# Side chains at the interface of a CoA pyrophosphatase minibinder

The target is a CoA pyrophosphatase from Gammaproteobacteria.

Target sequence: MSVLQRVRERVGGSVVPALEEADAAVLLALTAQPAPELILTLRAAHMSTHPGEVAFPGGRRDREDRDLIHTALRESHEEIALDPACVEVVGALRGRTSRFGVRVCPVVAVVPADLQLEPNRAELDEVYRIPLAHFLLRENLRIDRVLHQGREMDVPWYPWGERQVWGLTAVMLLDLLEAAFDFHVELRR

Starting binder sequence: EDILYMIEYSKDDPEVKEFFKELKEKGGKNYQKVAREVFSKILKEKGLELVRLYPFDGNIVVLYRKL

Co-folded model of the target and the binder:
């Protein structure tokens, strides 16, 4: 079974939540090739939200969005020139809520491997194509044990060059890996 | 297993404002490098060692170790 066939089977048929159940959507886009790559972005330092963060393409829902899939595709088109007509939507993962109460719907998709992606410099500094296999290697997953306000917790992250995939982005990434590949990580809270 | 400590600097804190000022002076480039330089200096003045730094919605989260 190919990597992408596994994603389609394990994530496919998932229910995309109603528009009112989320405030934002992101696109977890995998390139259609035997060794798929996950598309990530580096948010521009001057952004009002998430400056300097590594994140999936996406953004807040708009009044005119028909559903959260439309939100993810519209924002991806604006941010990285990803043509919605080229996107195979697979399904959605469980919603996640940011520390500021923003409810995010992670939409999983497959895109052609030969697309020319162009970062919108008003929003992004970079667009990355990171091999999914990088994240499936357990030695690449790092966990910091952190004491904060009398509480110990595990903070997962992945190195990528001089960047880190962490926070909500890392959590949603780990949700994909668990759902599609049974990649289980025990995090103490 | 080494335990790390956390400080979250708000985007309104003078430390974060200093960081964005220095980032702007360097053309808005090398976000992570500039942030590490600024916050490593701030933490060192407190006897602390910067280990990792995360941008978080205009805030800066630092993980540090006591010297």
């Amino acid at each position: 079974m190919s990597v992408l066939q596994r994603v389609r089977e394990r994530v496919g048929g998932s229910v995309v939540p109603a528009l009112e159940e989320a405030d934002a959507a992101v696109l977890l886009a995998l390139t259609a090739q035997p060794a798929p790559e996950l598309i990530l972005t580096l948010r521009a330092a001057h952004m009002s939200t998430h400056p300097g963060e590594v994140a999936f393409p996406g953004g807040r829902r708009d009044r005119e969005d028909r559903d959260l899939i439309h939100t993810a595709l519209r924002e991806s088109h604006e941010e990285i020139a990803l043509d919605p007509a080229c996107v195979e939507v697979v399904g959605a993962l469980r919603g996640r809520t940011s520390r500021f109460g923003v409810r995010v719907c992670p939409v999983v998709a497959v895109v052609p491997a030969d697309l020319q992606l162009e970062p919108n410099r008003a929003e992004l500094d970079e667009v990355y194509r990171i091999p999914l296999a990088h994240f499936l290697l357990r030695e690449n997953l790092r966990i910091d044990r952190v004491l904060h306000q009398g509480r110990e917790m595990d903070v997962p992250w992945y190195p990528w060059g001089e960047r880190q995939v962490w926070g909500l982005t890392a959590v949603m990434l780990l949700d994909l890996l668990e759902a599609a590949f049974d990649f289980h990580v025990e995090l103490r809270r | 297993e080494d335990i790390l400590y956390m400080i979250e600097y708000s985007k309104d804190d003078p430390e974060v404002k200093e960081f964005f000022k220095e980032l702007k002076e360097k053309g808005g480039k090398n976000y992570q490098k500039v942030a590490r330089e600024v916050f490593s200096k701030i933490l060192k003045e407190k006897g602390l060692e910067l280990v990792r730094l995360y941008p978080f919605d205009g805030n800066i989260v630092v993980l540090y170790r006591k010297l």

All structures and binding effects here are computed by a model, and none is measured.

## The binder's sheet and hairpin loop

Is the M6Q, D57N variant expected to bind the target less well than the starting design?

No, comparable binding is expected, so the start remains the running best. On the binder's first strand, Q6 still meets target H148 but loses methionine's contact with V146. In the hairpin loop, N57 stays against target H50 and F100 and keeps its backbone hydrogen bond to E53, though the bond to H50's backbone goes. That bond and the aspartate's charge seem dispensable in this pairing.

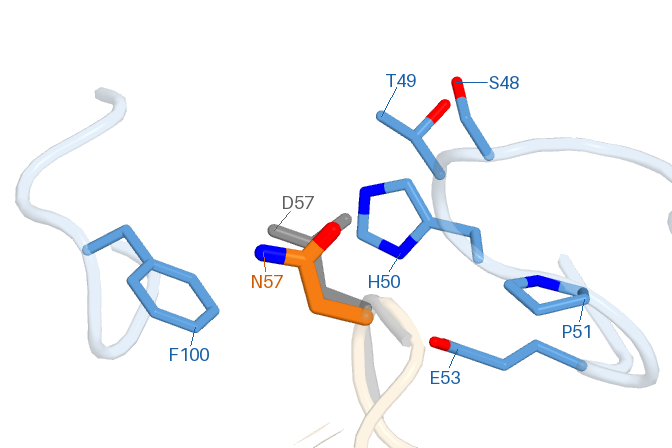
D57N near target H50, E53 and F100, with the old side chain gray, the new one orange and target residues blue. Throughout, dashed lines are the polar contacts of just the one model drawn; the text goes by what most predictions agree on, which may be fewer bonds.

Can the E8R variant out-bind the running best?

No, it is predicted to fall short. Binder E8, on the first strand, forms a salt bridge with target R99. Arginine reverses the charge and lies against target F100 instead, which probably makes a poor substitute for the ion pair. E8 stays.

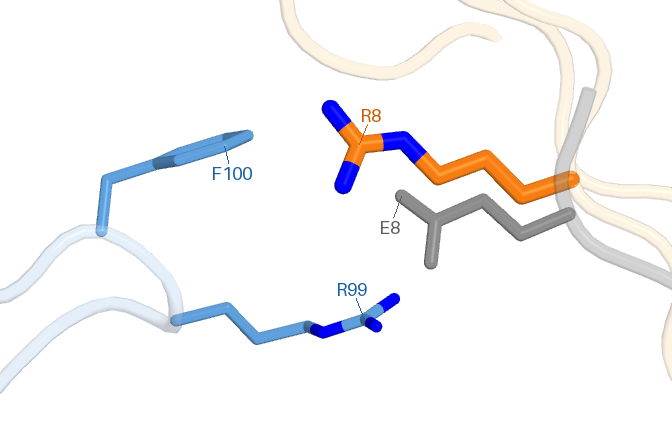
E8R beside target R99 and F100.

What's the likely effect of L63V?

Likely a loss in predicted binding, so leucine stays. From the binder's third strand, L63 reaches target D144 and V146, while the shorter valine reaches only V146. Binder L4 also loses its backbone hydrogen bond to target R145, although M6 gains one to L147. The patch appears to need a longer side chain.

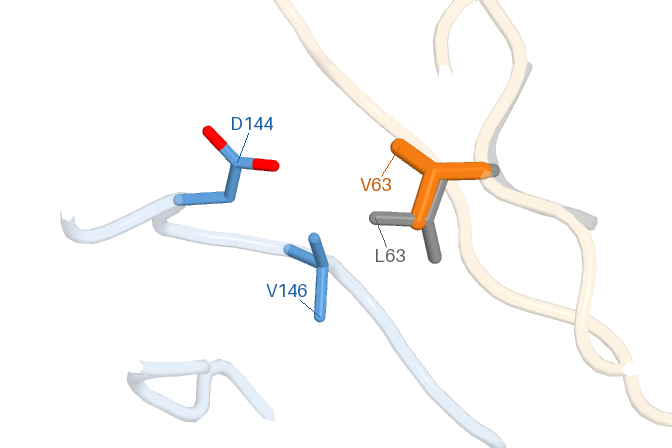
L63V with target D144 and V146.

Is the P55N, F56L variant expected to bind less well than the running best?

Yes, weaker binding is predicted, and neither swap is kept. On the binder's second strand, P55 rests on target G52 and E53, whereas asparagine shifts to P51. L56 retains target R99 and W166 but loses F100, and binder D57 loses its backbone bond to target E53. Proline's rigidity may help position the loop, but this round cannot separate the two swaps.

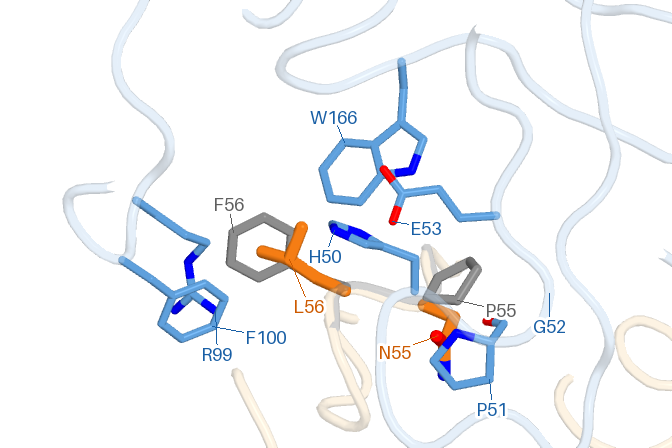
P55N and F56L among target P51, G52, E53, R99, F100 and W166.

## Around the target's D144 strand

Can the R52L variant out-bind the running best?

No, it is predicted to fall far short and is dropped. Binder R52, on the second strand, forms a salt bridge with target D144 and lies along W157. Arginine suits such a spot, offering a charged tip for the acid and a long stem for the ring. With leucine, the model cannot place the binder reliably, which suggests that R52 is an anchor.

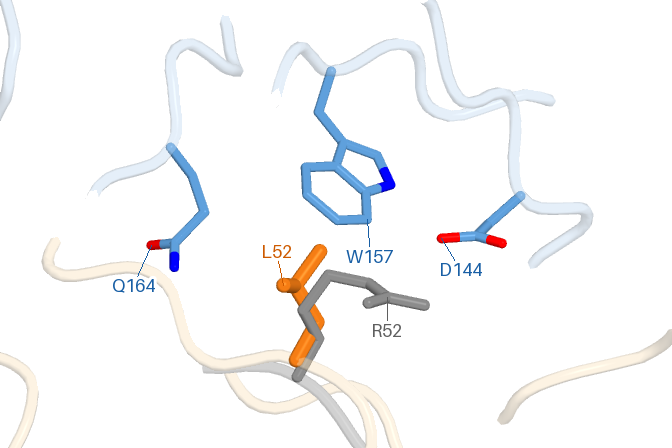
R52L near target D144, W157 and Q164.

What's the likely effect of L4N?

Likely a loss in predicted binding, so L4 remains. This first-strand residue pairs through backbone hydrogen bonds with target R145 and L147, and also leans on D144. Asparagine keeps the pairing and adds a bond to R145's backbone, but gives up the D144 contact. Farther away, binder Y31 loses target A45 and G52. The added polar bond apparently does not repay the lost packing.

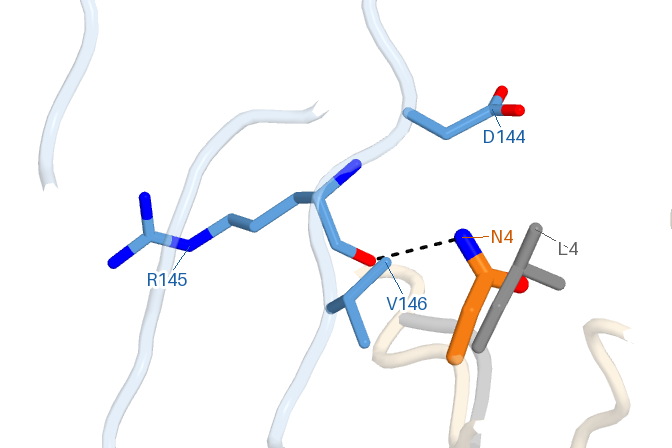
L4N alongside target D144, R145 and V146.

Is the K41E, Y54F, D57E variant expected to bind less well than the running best?

Yes, weaker binding is expected, and all three are set aside. Binder position 41, in the second helix, has no lasting target contact either way. F54 meets target Q164 and W166 just as tyrosine does, and E57 stays on H50 and F100 but loses the bond to H50's backbone. N57 loses that bond too without a predicted penalty, so these contacts do not clearly explain the decline.

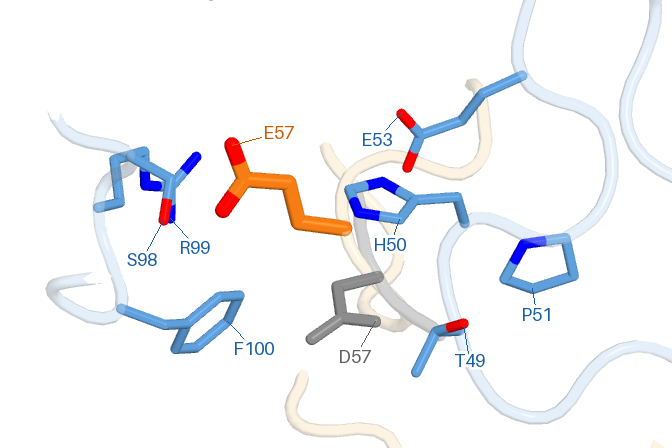
D57E near target H50, E53 and F100.

Can the L63Q variant out-bind the running best?

No, it is predicted to fall short, and leucine stays again. Glutamine only grazes target D144, V146 and V155, where leucine sits firmly on the first two. Binder Y31 also loses target A45 and P51 as the second helix finds other partners. Taken with valine, this suggests that position 63 needs nonpolar bulk as well as reach.

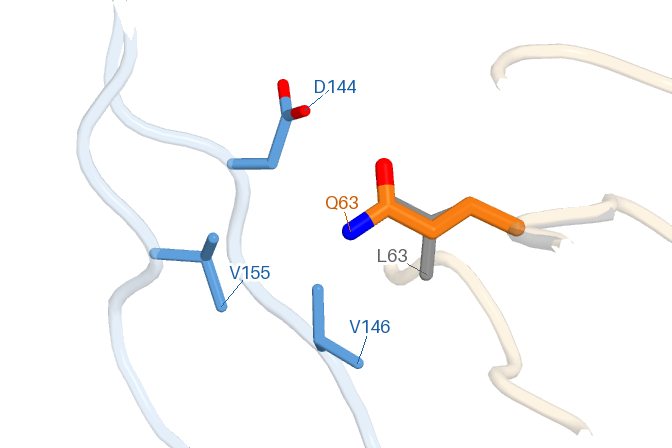
L63Q facing target D144, V146 and V155.

What's the likely effect of combining L4A, E8K and V61M?

Likely a loss in predicted binding, and none is carried forward. Binder A4 keeps the backbone pairing but no longer reaches target D144. K8 forfeits the salt bridge to target R99, and M61, on the third strand, lacks valine's steady contact with target W166. Any of these could contribute, and the first two echo the losses with L4N and E8R.

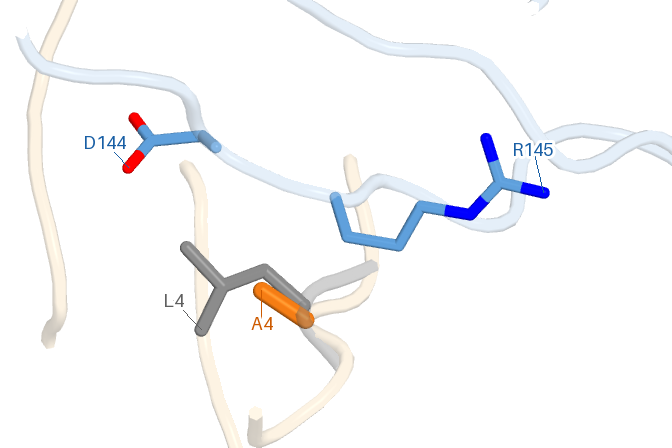
L4A next to target D144 and R145.

Is the E1R, F20S, R52E variant expected to bind less well than the running best?

Yes, far weaker binding is predicted, and the swaps are discarded. The model finds no trustworthy arrangement for the complex. In the running best, binder E1 forms a salt bridge with target R188, and F20, in the first helix, brushes A45 and P51. R52E puts an acid where arginine pairs with target D144. Given R52L, losing that arginine could be enough, though the other swaps may add to it.

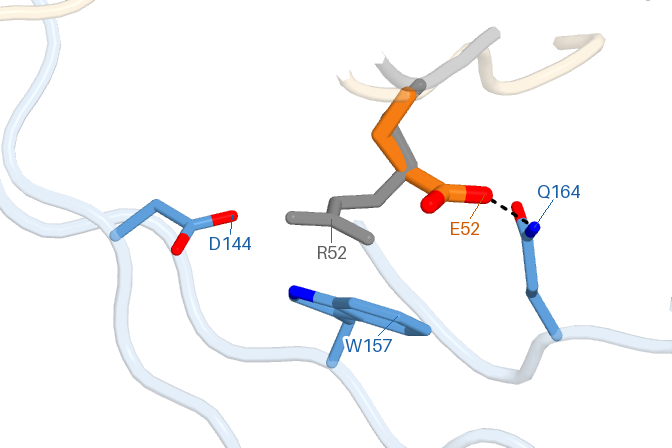
R52E near target D144, W157 and Q164.

## The hairpin tip and second helix

Can the F56S variant out-bind the running best?

Yes, it is predicted to, and it becomes the running best. Binder F56, at the end of the second strand, touches target R99, F100 and W166, while serine keeps only W166. The contacts alone do not explain the gain. One possibility is that a small polar side chain fits more easily beside the charged R99.

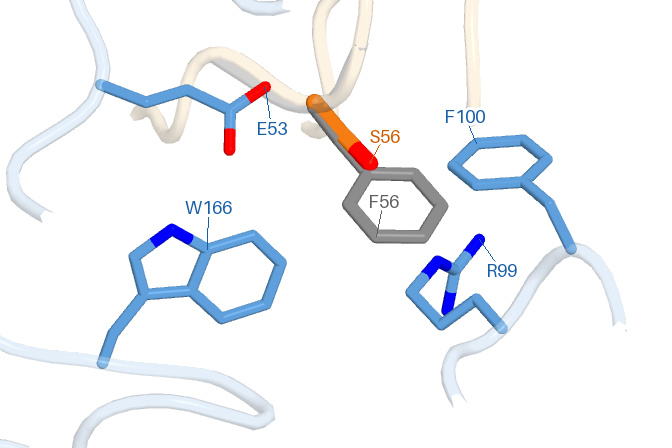
F56S among target E53, R99, F100 and W166.

What's the likely effect of D57L with G58Y?

Likely a loss in predicted binding, so the loop stays as it is. Binder L57 leaves target H50, F100 and the backbone bond to E53, and meets R43 instead. Y58 finds no stable partner, where glycine lightly touches target H50 and P51. Glycine often enables tight turns, and aspartate, asparagine and glutamate all hold the E53 bond, so either swap may unsettle the loop.

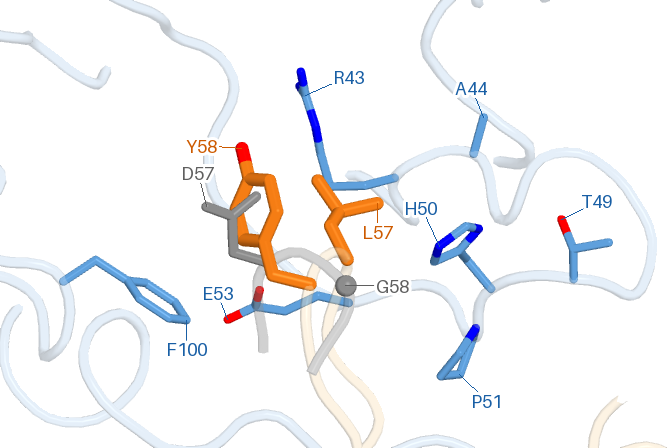
D57L and G58Y near target R43, H50, P51, E53 and F100.

Is the Y31F, Q32Y, L63F variant expected to bind less well than the running best?

No, better binding is expected, and all three join the running best. In the binder's second helix, F31 keeps target A45, P51 and G52, losing only tyrosine's hydrogen bond to P51. Y32 bonds to the backbone of target G52 and lies against R163, which glutamine merely skims. F63 extends leucine's coverage to target V155. The new rings plausibly fill the interface better, but no single swap can take the credit.

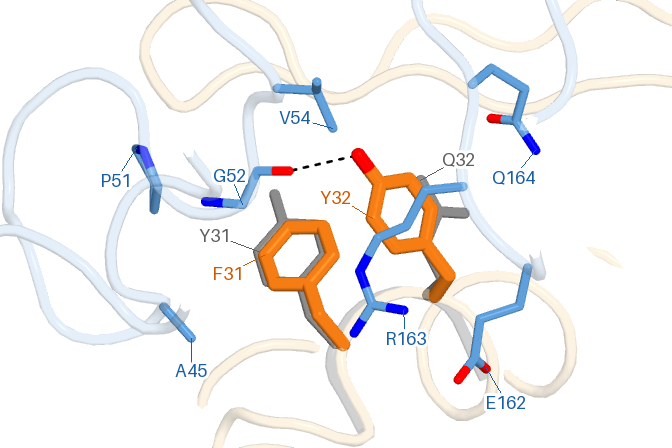
Y31F and Q32Y with target A45, P51, G52 and R163.

## The N-terminal loop and second strand

Can the I3M, L53E, N59D variant out-bind the running best?

No, it is predicted to fall far short and is not kept. Binder M3 meets the same target residues as isoleucine: R145, V146, L147 and E152. Positions 53 and 59 have only marginal contact, with target Q164 and F100 respectively, both before and after. However, binder F20 loses target P51, and F31 loses A45 and G52. A new charge may disturb how the binder's helices sit, though the cause is not isolated.

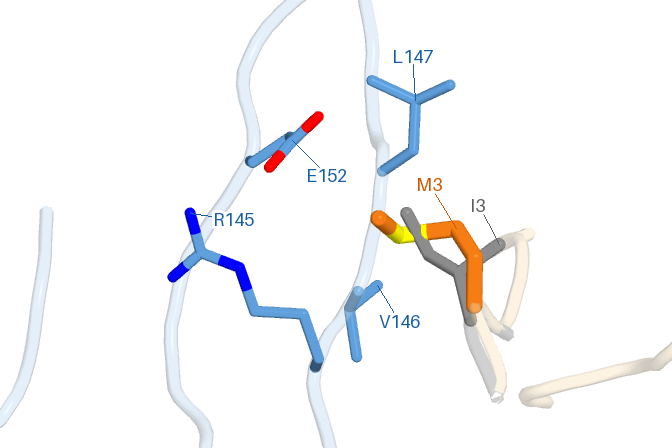
I3M against target R145, V146, L147 and E152.

What's the likely effect of D2E with I3V?

Likely a gain in predicted binding, and both enter the running best. In the binder's N-terminal loop, E2 only brushes target R145, as aspartate does, and V3 keeps isoleucine's partners R145, V146, L147 and E152. Binder E1 even comes close to the like-charged target D154. The contacts offer no clear reason for the gain.

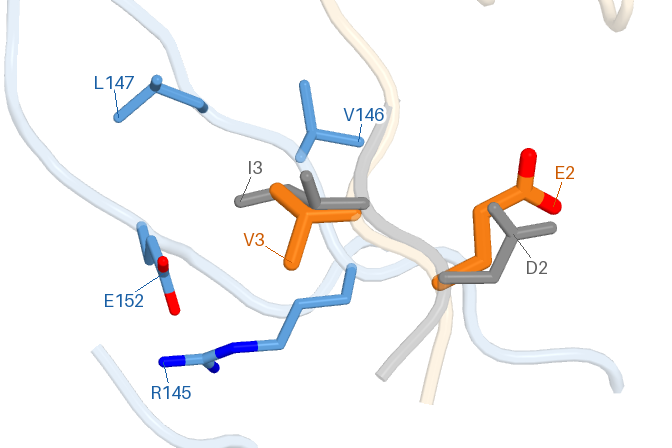
I3V and D2E near target R145, V146, L147 and E152.

Is the L53S variant expected to bind less well than the running best?

Yes, weaker binding is predicted, so L53 stays. Leucine and serine alike hardly reach target Q164, yet binder F20 loses target P51, and F31 loses A45 and P51. The variant containing L53E shows similar losses. By inference, this leucine supports the helices from within the binder, a job polar residues do poorly.

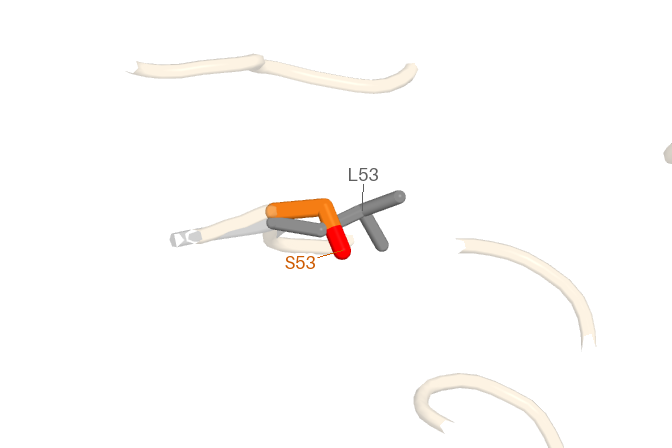
L53S, with no target residue close enough to be drawn.

Can the V3I, S56I, F63L variant out-bind the running best?

No, it is predicted to fall short, and the swaps are left out. Binder I3 now touches only target L147, and L63 gives up V155. In the running best, S56 has formed a hydrogen bond with target R99; isoleucine trades it for contacts with R99, F100 and W166, much like the original phenylalanine. Each swap undoes part of an earlier favorable round, so their shares are unknown.

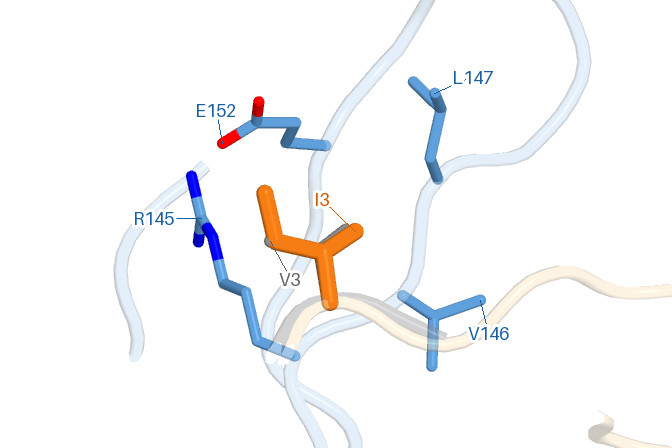
V3I beside target R145, V146, L147 and E152.

## The interface as a whole

The overall best carries D2E, I3V, Y31F, Q32Y, F56S and L63F. It is predicted to bind far better than the start, with a confidently modelled interface.

Final binder sequence: EEVLYMIEYSKDDPEVKEFFKELKEKGGKNFYKVAREVFSKILKEKGLELVRLYPSDGNIVVFYRKL

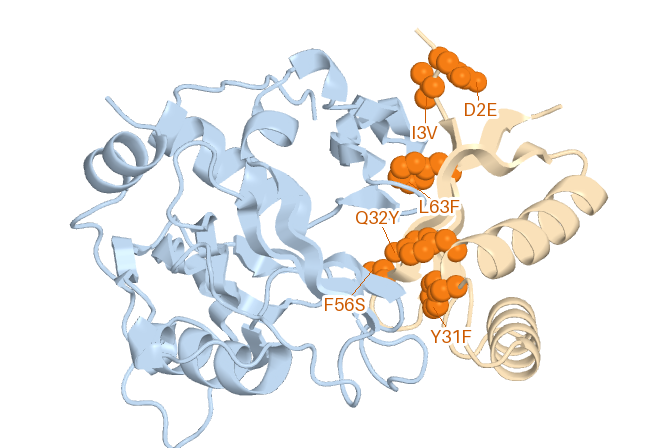
The final complex, with the target pale blue, the binder pale orange and side chains that differ from the start as orange spheres.

What does this target want from a binder?

The predictions favor, above all, arginine at binder position 52 against target D144 and W157. They also favor an acid at 8 for target R99, leucine at 4 on a strand paired with target R145 and L147, and a large nonpolar residue at 63 over target D144, V146 and V155. Serine is preferred at 56, and leucine at 53 despite its slight target contact.

Support is less direct for choices tested only in combination. These are valine at binder position 3, aromatic rings at 31 and 32 around target G52, valine at 61 by target W166, and P55, a polar 57 and G58 around the hairpin turn.

The predictions argue against removing binder R52, putting a positive charge at 8, shrinking 63, or making 4, 53 or 63 polar. They also caution against bulk at 56, where touching more of the target does not bring better predicted binding.